# Mutations in a minibinder against a molybdenum ABC transporter ATP-binding protein

Target, molybdenum ABC transporter ATP-binding protein: MSGENRPDIKTLASLVFEDGERANFIVEAFVAELSAEGYRLGGVIQLTEAAQSCDCRDTELRNVETGQTFSILQDLGRQSQSCRVDPGAIARAAGEIAGALERSPDLLFINRFGKLEIEGKGLYAEIGAAAMAGVPTLVCVPMRFLGAWRNFTMGLDEELPCSAEALRRWWSAFAVGGAVATIRAGAAS

Starting minibinder: MSRAQRARRLEQQLRFARLMYRPVIERREAAGSGDDEAEREAEAELRRLEAKIRRLERELAELQ

Modelled complex:
Amino acid sequence: MSGENRPDIKTLASLVFEDGERANFIVEAFVAELSAEGYRLGGVIQLTEAAQSCDCRDTELRNVETGQTFSILQDLGRQSQSCRVDPGAIARAAGEIAGALERSPDLLFINRFGKLEIEGKGLYAEIGAAAMAGVPTLVCVPMRFLGAWRNFTMGLDEELPCSAEALRRWWSAFAVGGAVATIRAGAAS
Amino acid sequence: MSRAQRARRLEQQLRFARLMYRPVIERREAAGSGDDEAEREAEAELRRLEAKIRRLERELAELQ
């Protein structure tokens, strides 16, 4: 009966996106859905931008466990060409992710694999630690960095298109623990 | 979680842990023999990774 089961359900998933606003919206909704279902969530997500005078930045993070938000950009000077990541905020995000991992959440969220992570910095170590711990983990990956992501994971992840249905299908197949979750997901109440 | 799913998870963790072994070795060798702090940090990381690999191997063996 091996053909009817998902024989290789990967705990590390990448949500591959081109449109960051859409990705943030989808992930925020997914967090809300899983939280309402009683799952223990951890890690940080990037928020859909709220209305502000500098609202071209989609860089506020939310700790999904505590609900607290913080900015990860240090766009303090108009001389800089764009927003820059605040190293202190990255260290905070890394610490919150590592702390969440110690509590073995049902699902861990990591805001994104970006330029810092390509260089082995930023959240690189936390992504590796989550994968090695076997904690289900969702990492958001910009399409433009997908090649670097694949070099890092070497195919040991589940690449998901940026859609709510792909996220739910992945989660349902995994979370039901070997039950025929894809049938239940397809039968959606 | 089923026994089969538990085993598949352990196999995935083990494969990823072995994948991470290479970059740690490369950092140690880039630091060079005798380079103090960077080499010590890479060695400590390598020992932790090896311990995790052995633990995962034992857990997987117990399921089989």

All structures and binding changes described here are computational predictions, not experimental observations.

1. The first design applies Arg8→Gln + Leu19→Val to the starting binder, the initial reference. In the binder's first helix, Arg8 grazes target Arg6 and Asp8, while Leu19 rests against target Thr153, Met154 and Leu156. Once both mutations are made, the predicted interaction is severely undermined, and the pair is dropped. The binder can no longer be placed reliably, so contacts cannot show which mutation is responsible.

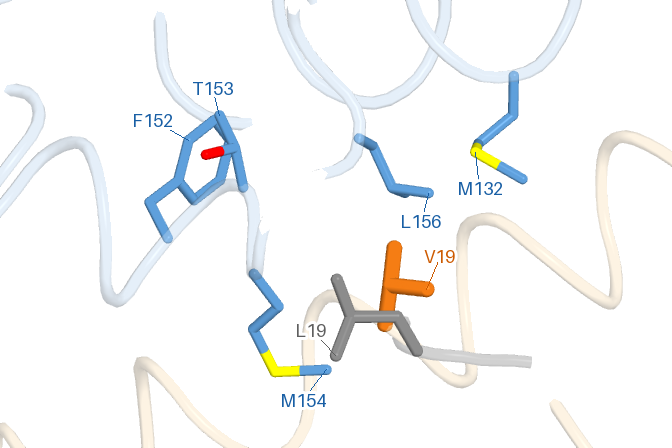
Leu19→Val near target Thr153, Met154 and Leu156, with the old side chain gray, the new one orange and target residues blue. Dashes in these pictures mark polar contacts in a single prediction; the discussion ignores those that don't recur across predictions.

2. Phe16→Trp alters a first-helix residue that contacts target Leu12, Ala131, Phe152 and Leu156. Our model suggests that the mutation enhances recognition of the target, and this design becomes the reference. Trp16 keeps those partners and adds target Met132 and Thr153, while binder Met20 gains target Gly128. The larger indole probably fills this mostly hydrophobic site more completely.

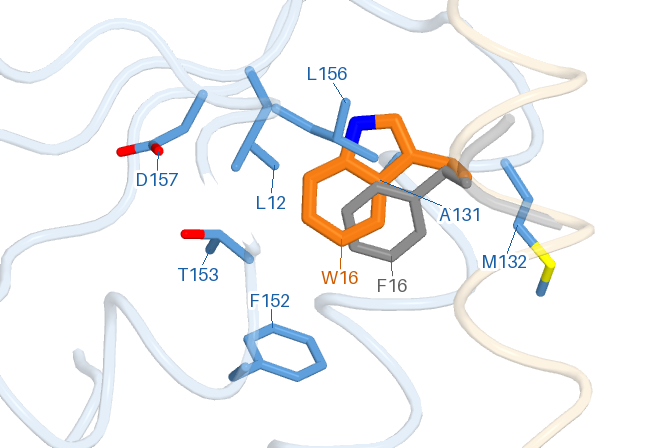
Phe16→Trp among target Leu12, Ala131, Met132, Phe152, Thr153 and Leu156.

3. Arg15→Met replaces a charged first-helix side chain lying against target Leu156. The variant is expected to bind about as well as the reference, which is retained. Met15 meets the same leucine, suggesting that this contact uses the aliphatic stem of arginine and does not need its charge.

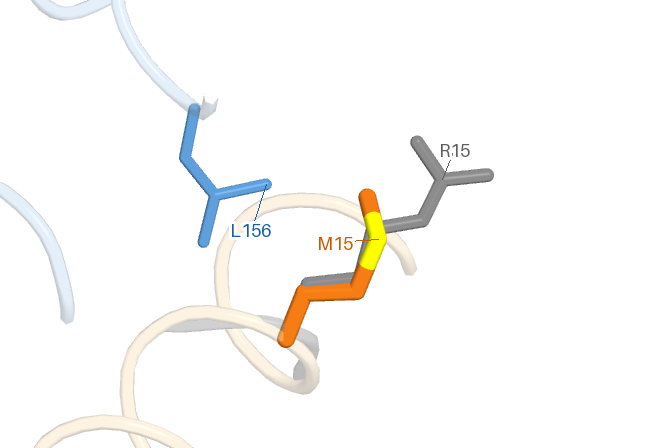
Arg15→Met beside target Leu156.

4. Arg8→Asn + Arg15→Gln exchanges two arginines for neutral amides. In the reference, Arg8 touches target Pro7, hydrogen-bonds to its backbone and sits near target Arg6; Arg15 contacts target Leu156. If tested, the pair is predicted to come out ahead, and it becomes the new reference. Asn8 hydrogen-bonds to the target backbone at Pro7 and Ile9 and lies against Pro7 and Asp8, while Gln15 keeps the leucine contact. Relief of repulsion from target Arg6 may contribute, although neither mutation can be credited alone.

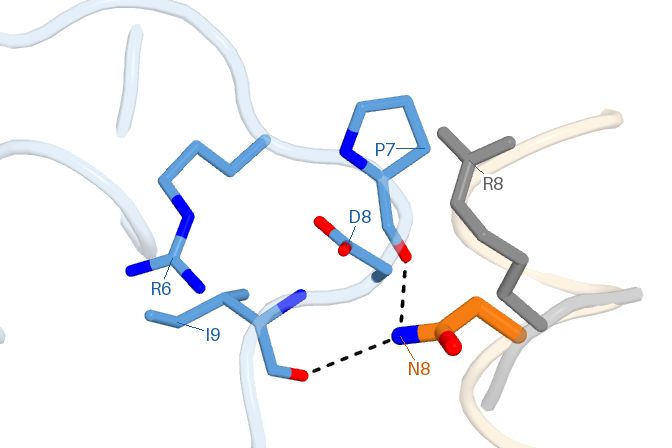
Arg8→Asn alongside target Arg6, Pro7, Asp8 and Ile9.

5. Leu19→Tyr puts an aromatic ring where leucine meets target Thr153, Met154 and Leu156. The key prediction is that it greatly weakens the interaction, so Leu19 stays. No dependable bound arrangement emerges. The long, rigid phenol may be too large for this site, but there are no contacts to confirm that.

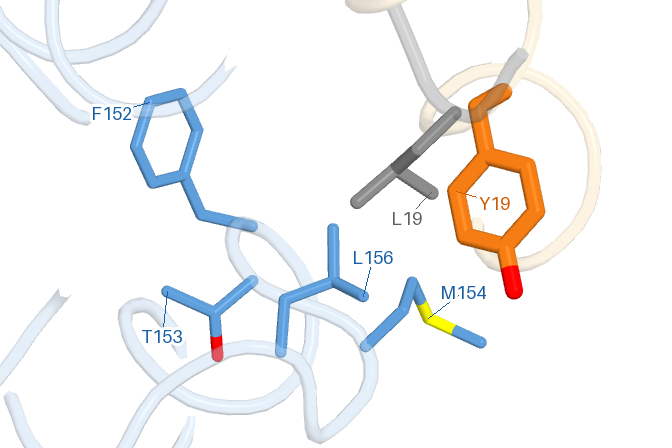
Leu19→Tyr near target Phe152, Thr153, Met154 and Leu156.

6. Asn8→Ser + Glu57→Leu changes both binder helices. Asn8 hydrogen-bonds to the target backbone at Pro7 and Ile9, whereas Glu57, in the second helix, has no lasting target contact. With both mutations made, the modelled interaction is essentially preserved, and the reference stands. Ser8 only brushes target Pro7 and Asp8, and Leu57 finds no partner. Binder Gln12 loses its hydrogen bond to target Thr11, and binder Met20 loses target Phe152. The Asn8 hydrogen bonds thus appear dispensable, unless Leu57 compensates indirectly.

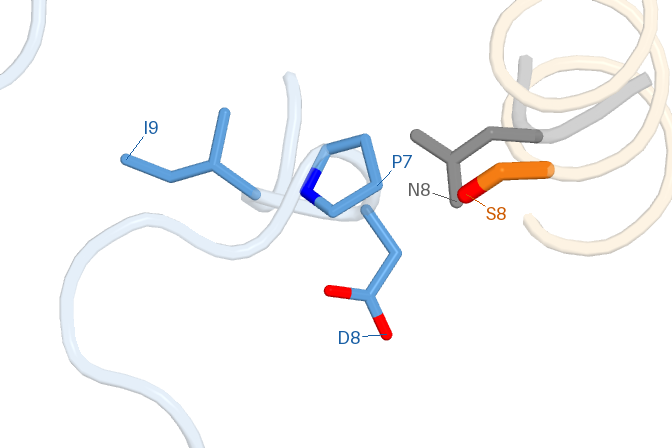
Asn8→Ser beside target Pro7, Asp8 and Ile9.

7. Asn8→Arg + Arg9→Asp alters neighbors in the first helix: Asn8 engages the target loop from Pro7 to Ile9, and Arg9 leans on target Thr11 and Phe174. Our model indicates that the pair hinders recognition, and it is not kept. Arg8 scarcely reaches target Pro7, and Asp9 has no stable partner. Binder Gln13 loses its hydrogen bonds to the target backbone at Met132 and Ala133, though binder Pro23 gains target Tyr124. Either the restored positive charge at position 8 or the short acid at position 9 could be responsible.

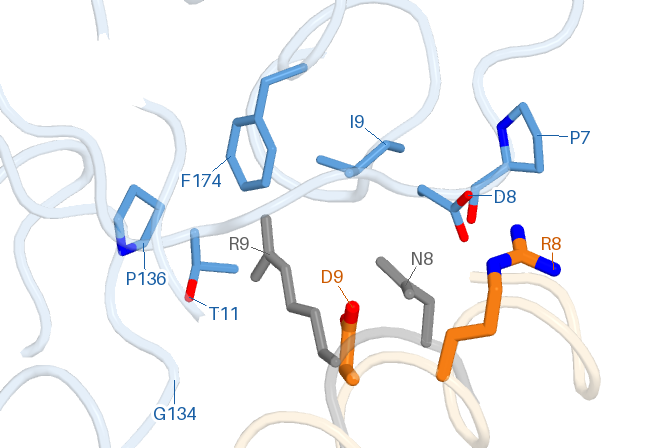
Asn8→Arg + Arg9→Asp near target Pro7, Asp8, Ile9, Thr11 and Phe174.

8. Gln15→Val introduces a β-branched residue where glutamine touches target Leu156. The variant is predicted to bind less tightly than the reference and is set aside. Val15 still reaches that leucine, but binder Leu19, one helical turn away, loses target Thr153 and Leu156. Branching close to the backbone may disturb how this stretch of helix sits on the target.

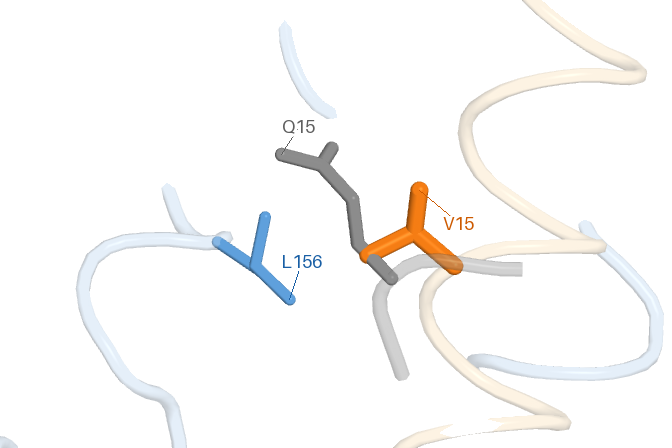
Gln15→Val next to target Leu156.

9. Lys52→His changes a second-helix residue that rests on target Met132. In a test, the design would be expected to finish level with the reference, so Lys52 remains. His52 hydrogen-bonds to the backbone of that methionine, apparently trading a packing contact for a polar one of similar value.

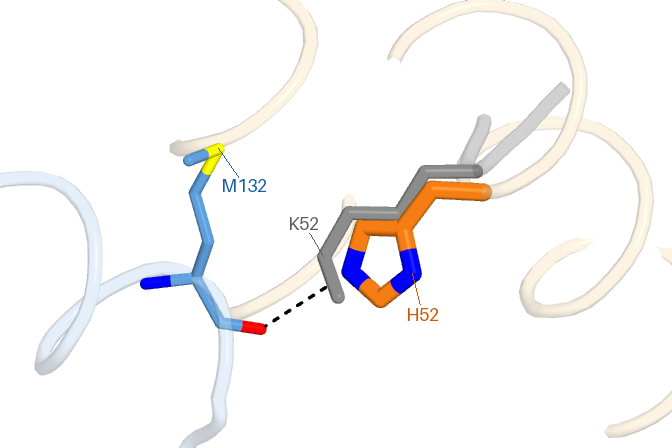
Lys52→His beside target Met132.

10. In Gln13→Gly + Gln15→Met, the first glutamine lies along target Met132, Ala133 and Gly134, bonding to the backbone of the former two, and the second contacts target Leu156. The main point is that the pair leaves predicted binding about unchanged, and it is not adopted. Gly13 only skims the target, while Met15 keeps the leucine contact. Binder Asn8 loses target Pro7 and Asp8, and binder Gln12 gains packing against target Thr11. The contacts do not readily explain why these losses cost so little.

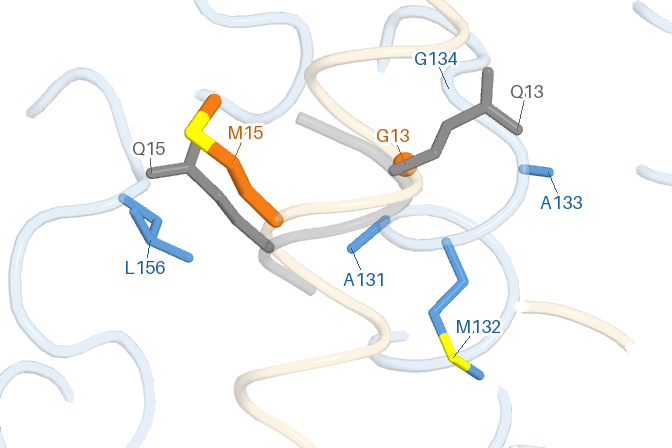
Gln13→Gly + Gln15→Met with target Ala131, Met132, Ala133, Gly134 and Leu156.

11. Asn8→Lys + Arg9→Gln replaces the asparagine beside target Pro7, Asp8 and Ile9 and the arginine against target Thr11 and Phe174. Once these mutations are made, the computed interaction is undermined, and the reference is unchanged. Lys8 forms a salt bridge with target Asp8, and binder Pro23 gains target Tyr124. However, Gln9 makes no persistent contact, and binder Gln12 loses its bond to target Thr11. As in design 7, losing Arg9 is a plausible cause, but it cannot be separated from placing a cation at position 8.

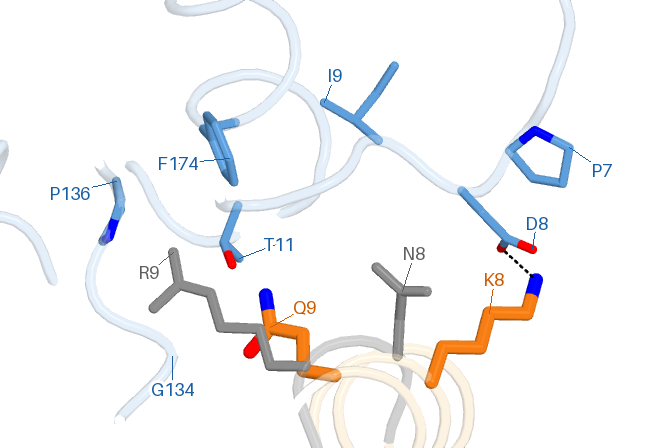
Asn8→Lys + Arg9→Gln near target Pro7, Asp8, Ile9, Thr11 and Phe174.

12. Gln5→Arg lengthens a residue near the binder's N terminus that lightly touches target Asn5. Our model suggests no appreciable effect on recognition, and Gln5 is retained. Arg5 reaches target Pro7 and Gly177, while binder Gln12 loses its hydrogen bond to target Thr11. These changes may offset each other, or contacts at this edge may matter little.

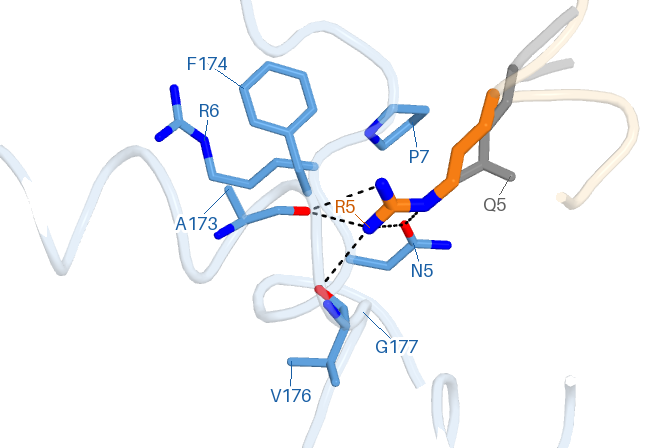
Gln5→Arg near target Asn5, Pro7 and Gly177.

13. Trp16→Met replaces the ring that contacts target Leu12, Ala131, Met132, Phe152, Thr153 and Leu156; in the reference, Trp16 also hydrogen-bonds to the Leu156 backbone. The variant is expected to bind far less tightly and is discarded. Met16 retains only target Ala131, Met132 and Leu156, without the hydrogen bond. Together with design 2, this suggests that the site rewards a large aromatic surface and that hydrophobicity alone is insufficient.

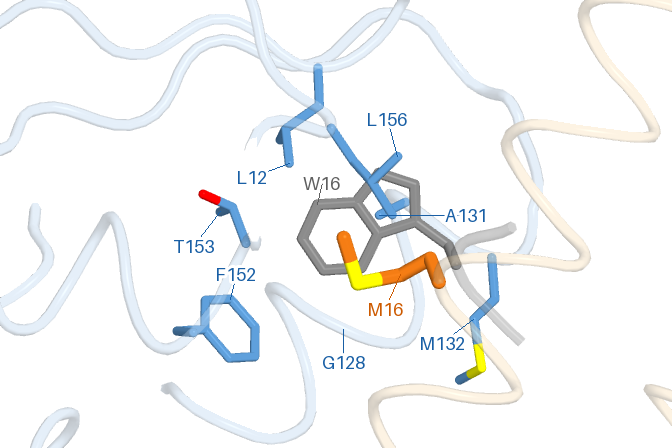
Trp16→Met among target Leu12, Ala131, Met132, Phe152, Thr153 and Leu156.

14. Gln15→His places an imidazole where glutamine meets target Leu156. If tested, it is predicted to fall far behind the reference, so Gln15 stays. His15 maintains the contact, but binder Leu19 loses its own contact with that leucine. As with valine, bulk near the backbone may displace Leu19 in a way that flexible Arg, Met and Gln avoid, although the contacts do not explain the size of the loss.

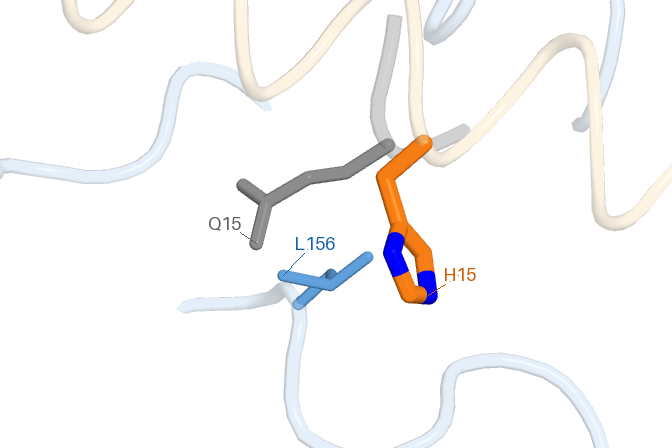
Gln15→His next to target Leu156.

15. Met20→Thr shortens a first-helix side chain that spans target Tyr124, Gly128, Met132 and Phe152. The thing to note is that it weakens the predicted interaction, and it is not carried forward. Thr20 touches only target Met132, and binder Gln12 loses its bond to target Thr11. Threonine is probably too short and polar to cover this patch.

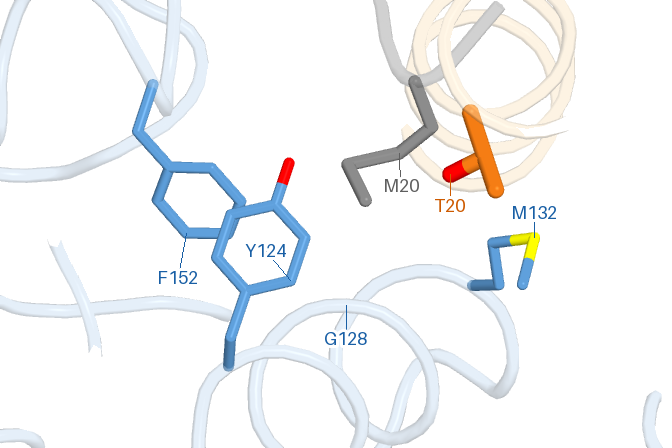
Met20→Thr facing target Tyr124, Gly128, Met132 and Phe152.

16. Met20→Glu brings a charged side chain of similar length to the same patch of target Tyr124, Gly128, Met132 and Phe152. Once it is introduced, the modelled interaction is greatly undermined, and Met20 is kept. Glu20 holds no stable contact, binder Trp16 loses its hydrogen bond to target Leu156, and binder Ala17 loses target Met132. Length alone seems inadequate, probably because burying a carboxylate against nonpolar groups is costly.

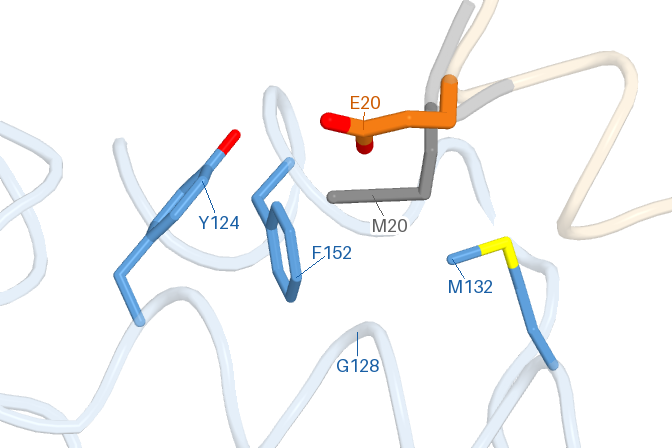
Met20→Glu facing target Tyr124, Gly128, Met132 and Phe152.

17. Pro23→Lys replaces a first-helix proline in marginal contact with target Tyr124. The variant is predicted to bind more tightly than the reference and takes its place. Lys23 hydrogen-bonds to the backbone of target Asn151 and lies against target Phe152. Its long stem and terminal amine likely extend the interface, and removing proline may also favor the helix.

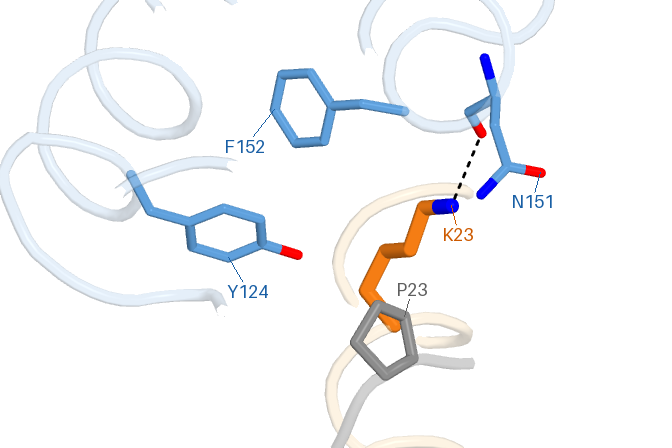
Pro23→Lys near target Tyr124, Asn151 and Phe152.

18. Ala4→Lys + Leu19→Pro changes a first-helix alanine with no regular target partner and the leucine against target Thr153, Met154 and Leu156. Our model suggests that the pair strongly hinders recognition, and it is rejected. Neither new residue engages the target steadily, and binder Lys23 exchanges target Asn151 and Phe152 for Tyr124. Proline is the likelier cause, since it removes the leucine's packing and can distort a helix, but it is not tested alone.

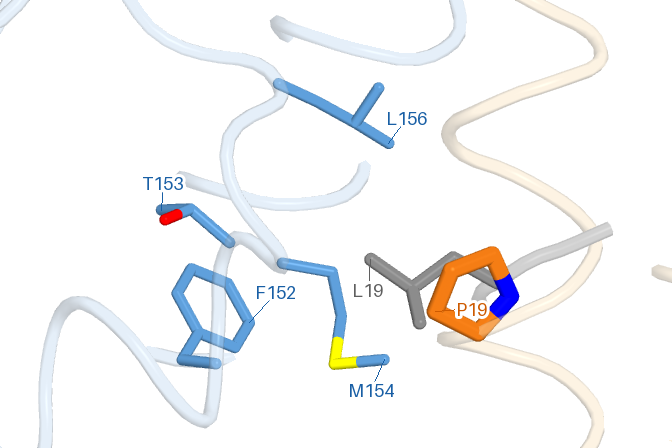
Leu19→Pro near target Phe152, Thr153, Met154 and Leu156.

The best binder overall is design 17, which carries Arg8→Asn + Arg15→Gln + Phe16→Trp + Pro23→Lys. It is predicted to bind far better than the starting minibinder, with a confidently modelled interface.

Final sequence: MSRAQRANRLEQQLQWARLMYRKVIERREAAGSGDDEAEREAEAELRRLEAKIRRLERELAELQ

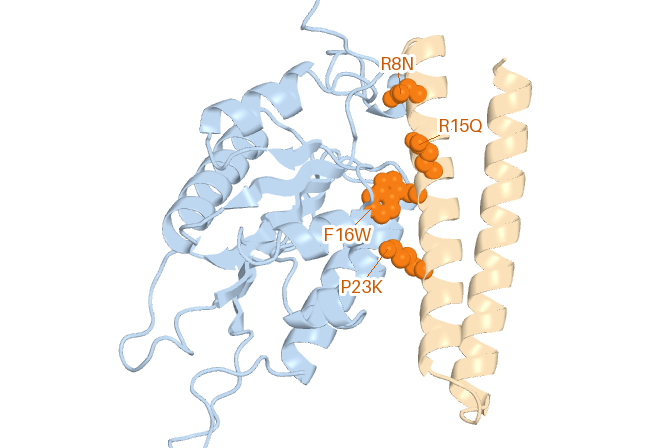
The final complex, with the target pale blue, the binder pale orange and side chains that differ from the start as orange spheres.

Against this target, the predictions favor a hydrophobic core on the binder's first helix. Position 16 does best with tryptophan, which reaches target Leu12, Met132, Phe152 and Leu156. Position 20 prefers long, nonpolar methionine to threonine or glutamate. Position 19 appears to need leucine against target Thr153, Met154 and Leu156: every design replacing it fares much worse, although only tyrosine is examined alone.

Around this core, the predictions favor lysine over proline at binder position 23 and a flexible side chain such as glutamine or methionine at 15. They also favor a small neutral residue at 8 alongside arginine at 9, on the evidence of paired mutations. Binder positions 5, 13, 52 and 57 tolerate the changes tried. The changes to avoid are a smaller side chain at 16, a short polar or acidic residue at 20, valine or histidine at 15, replacement of Leu19, and a cation at 8 combined with loss of Arg9.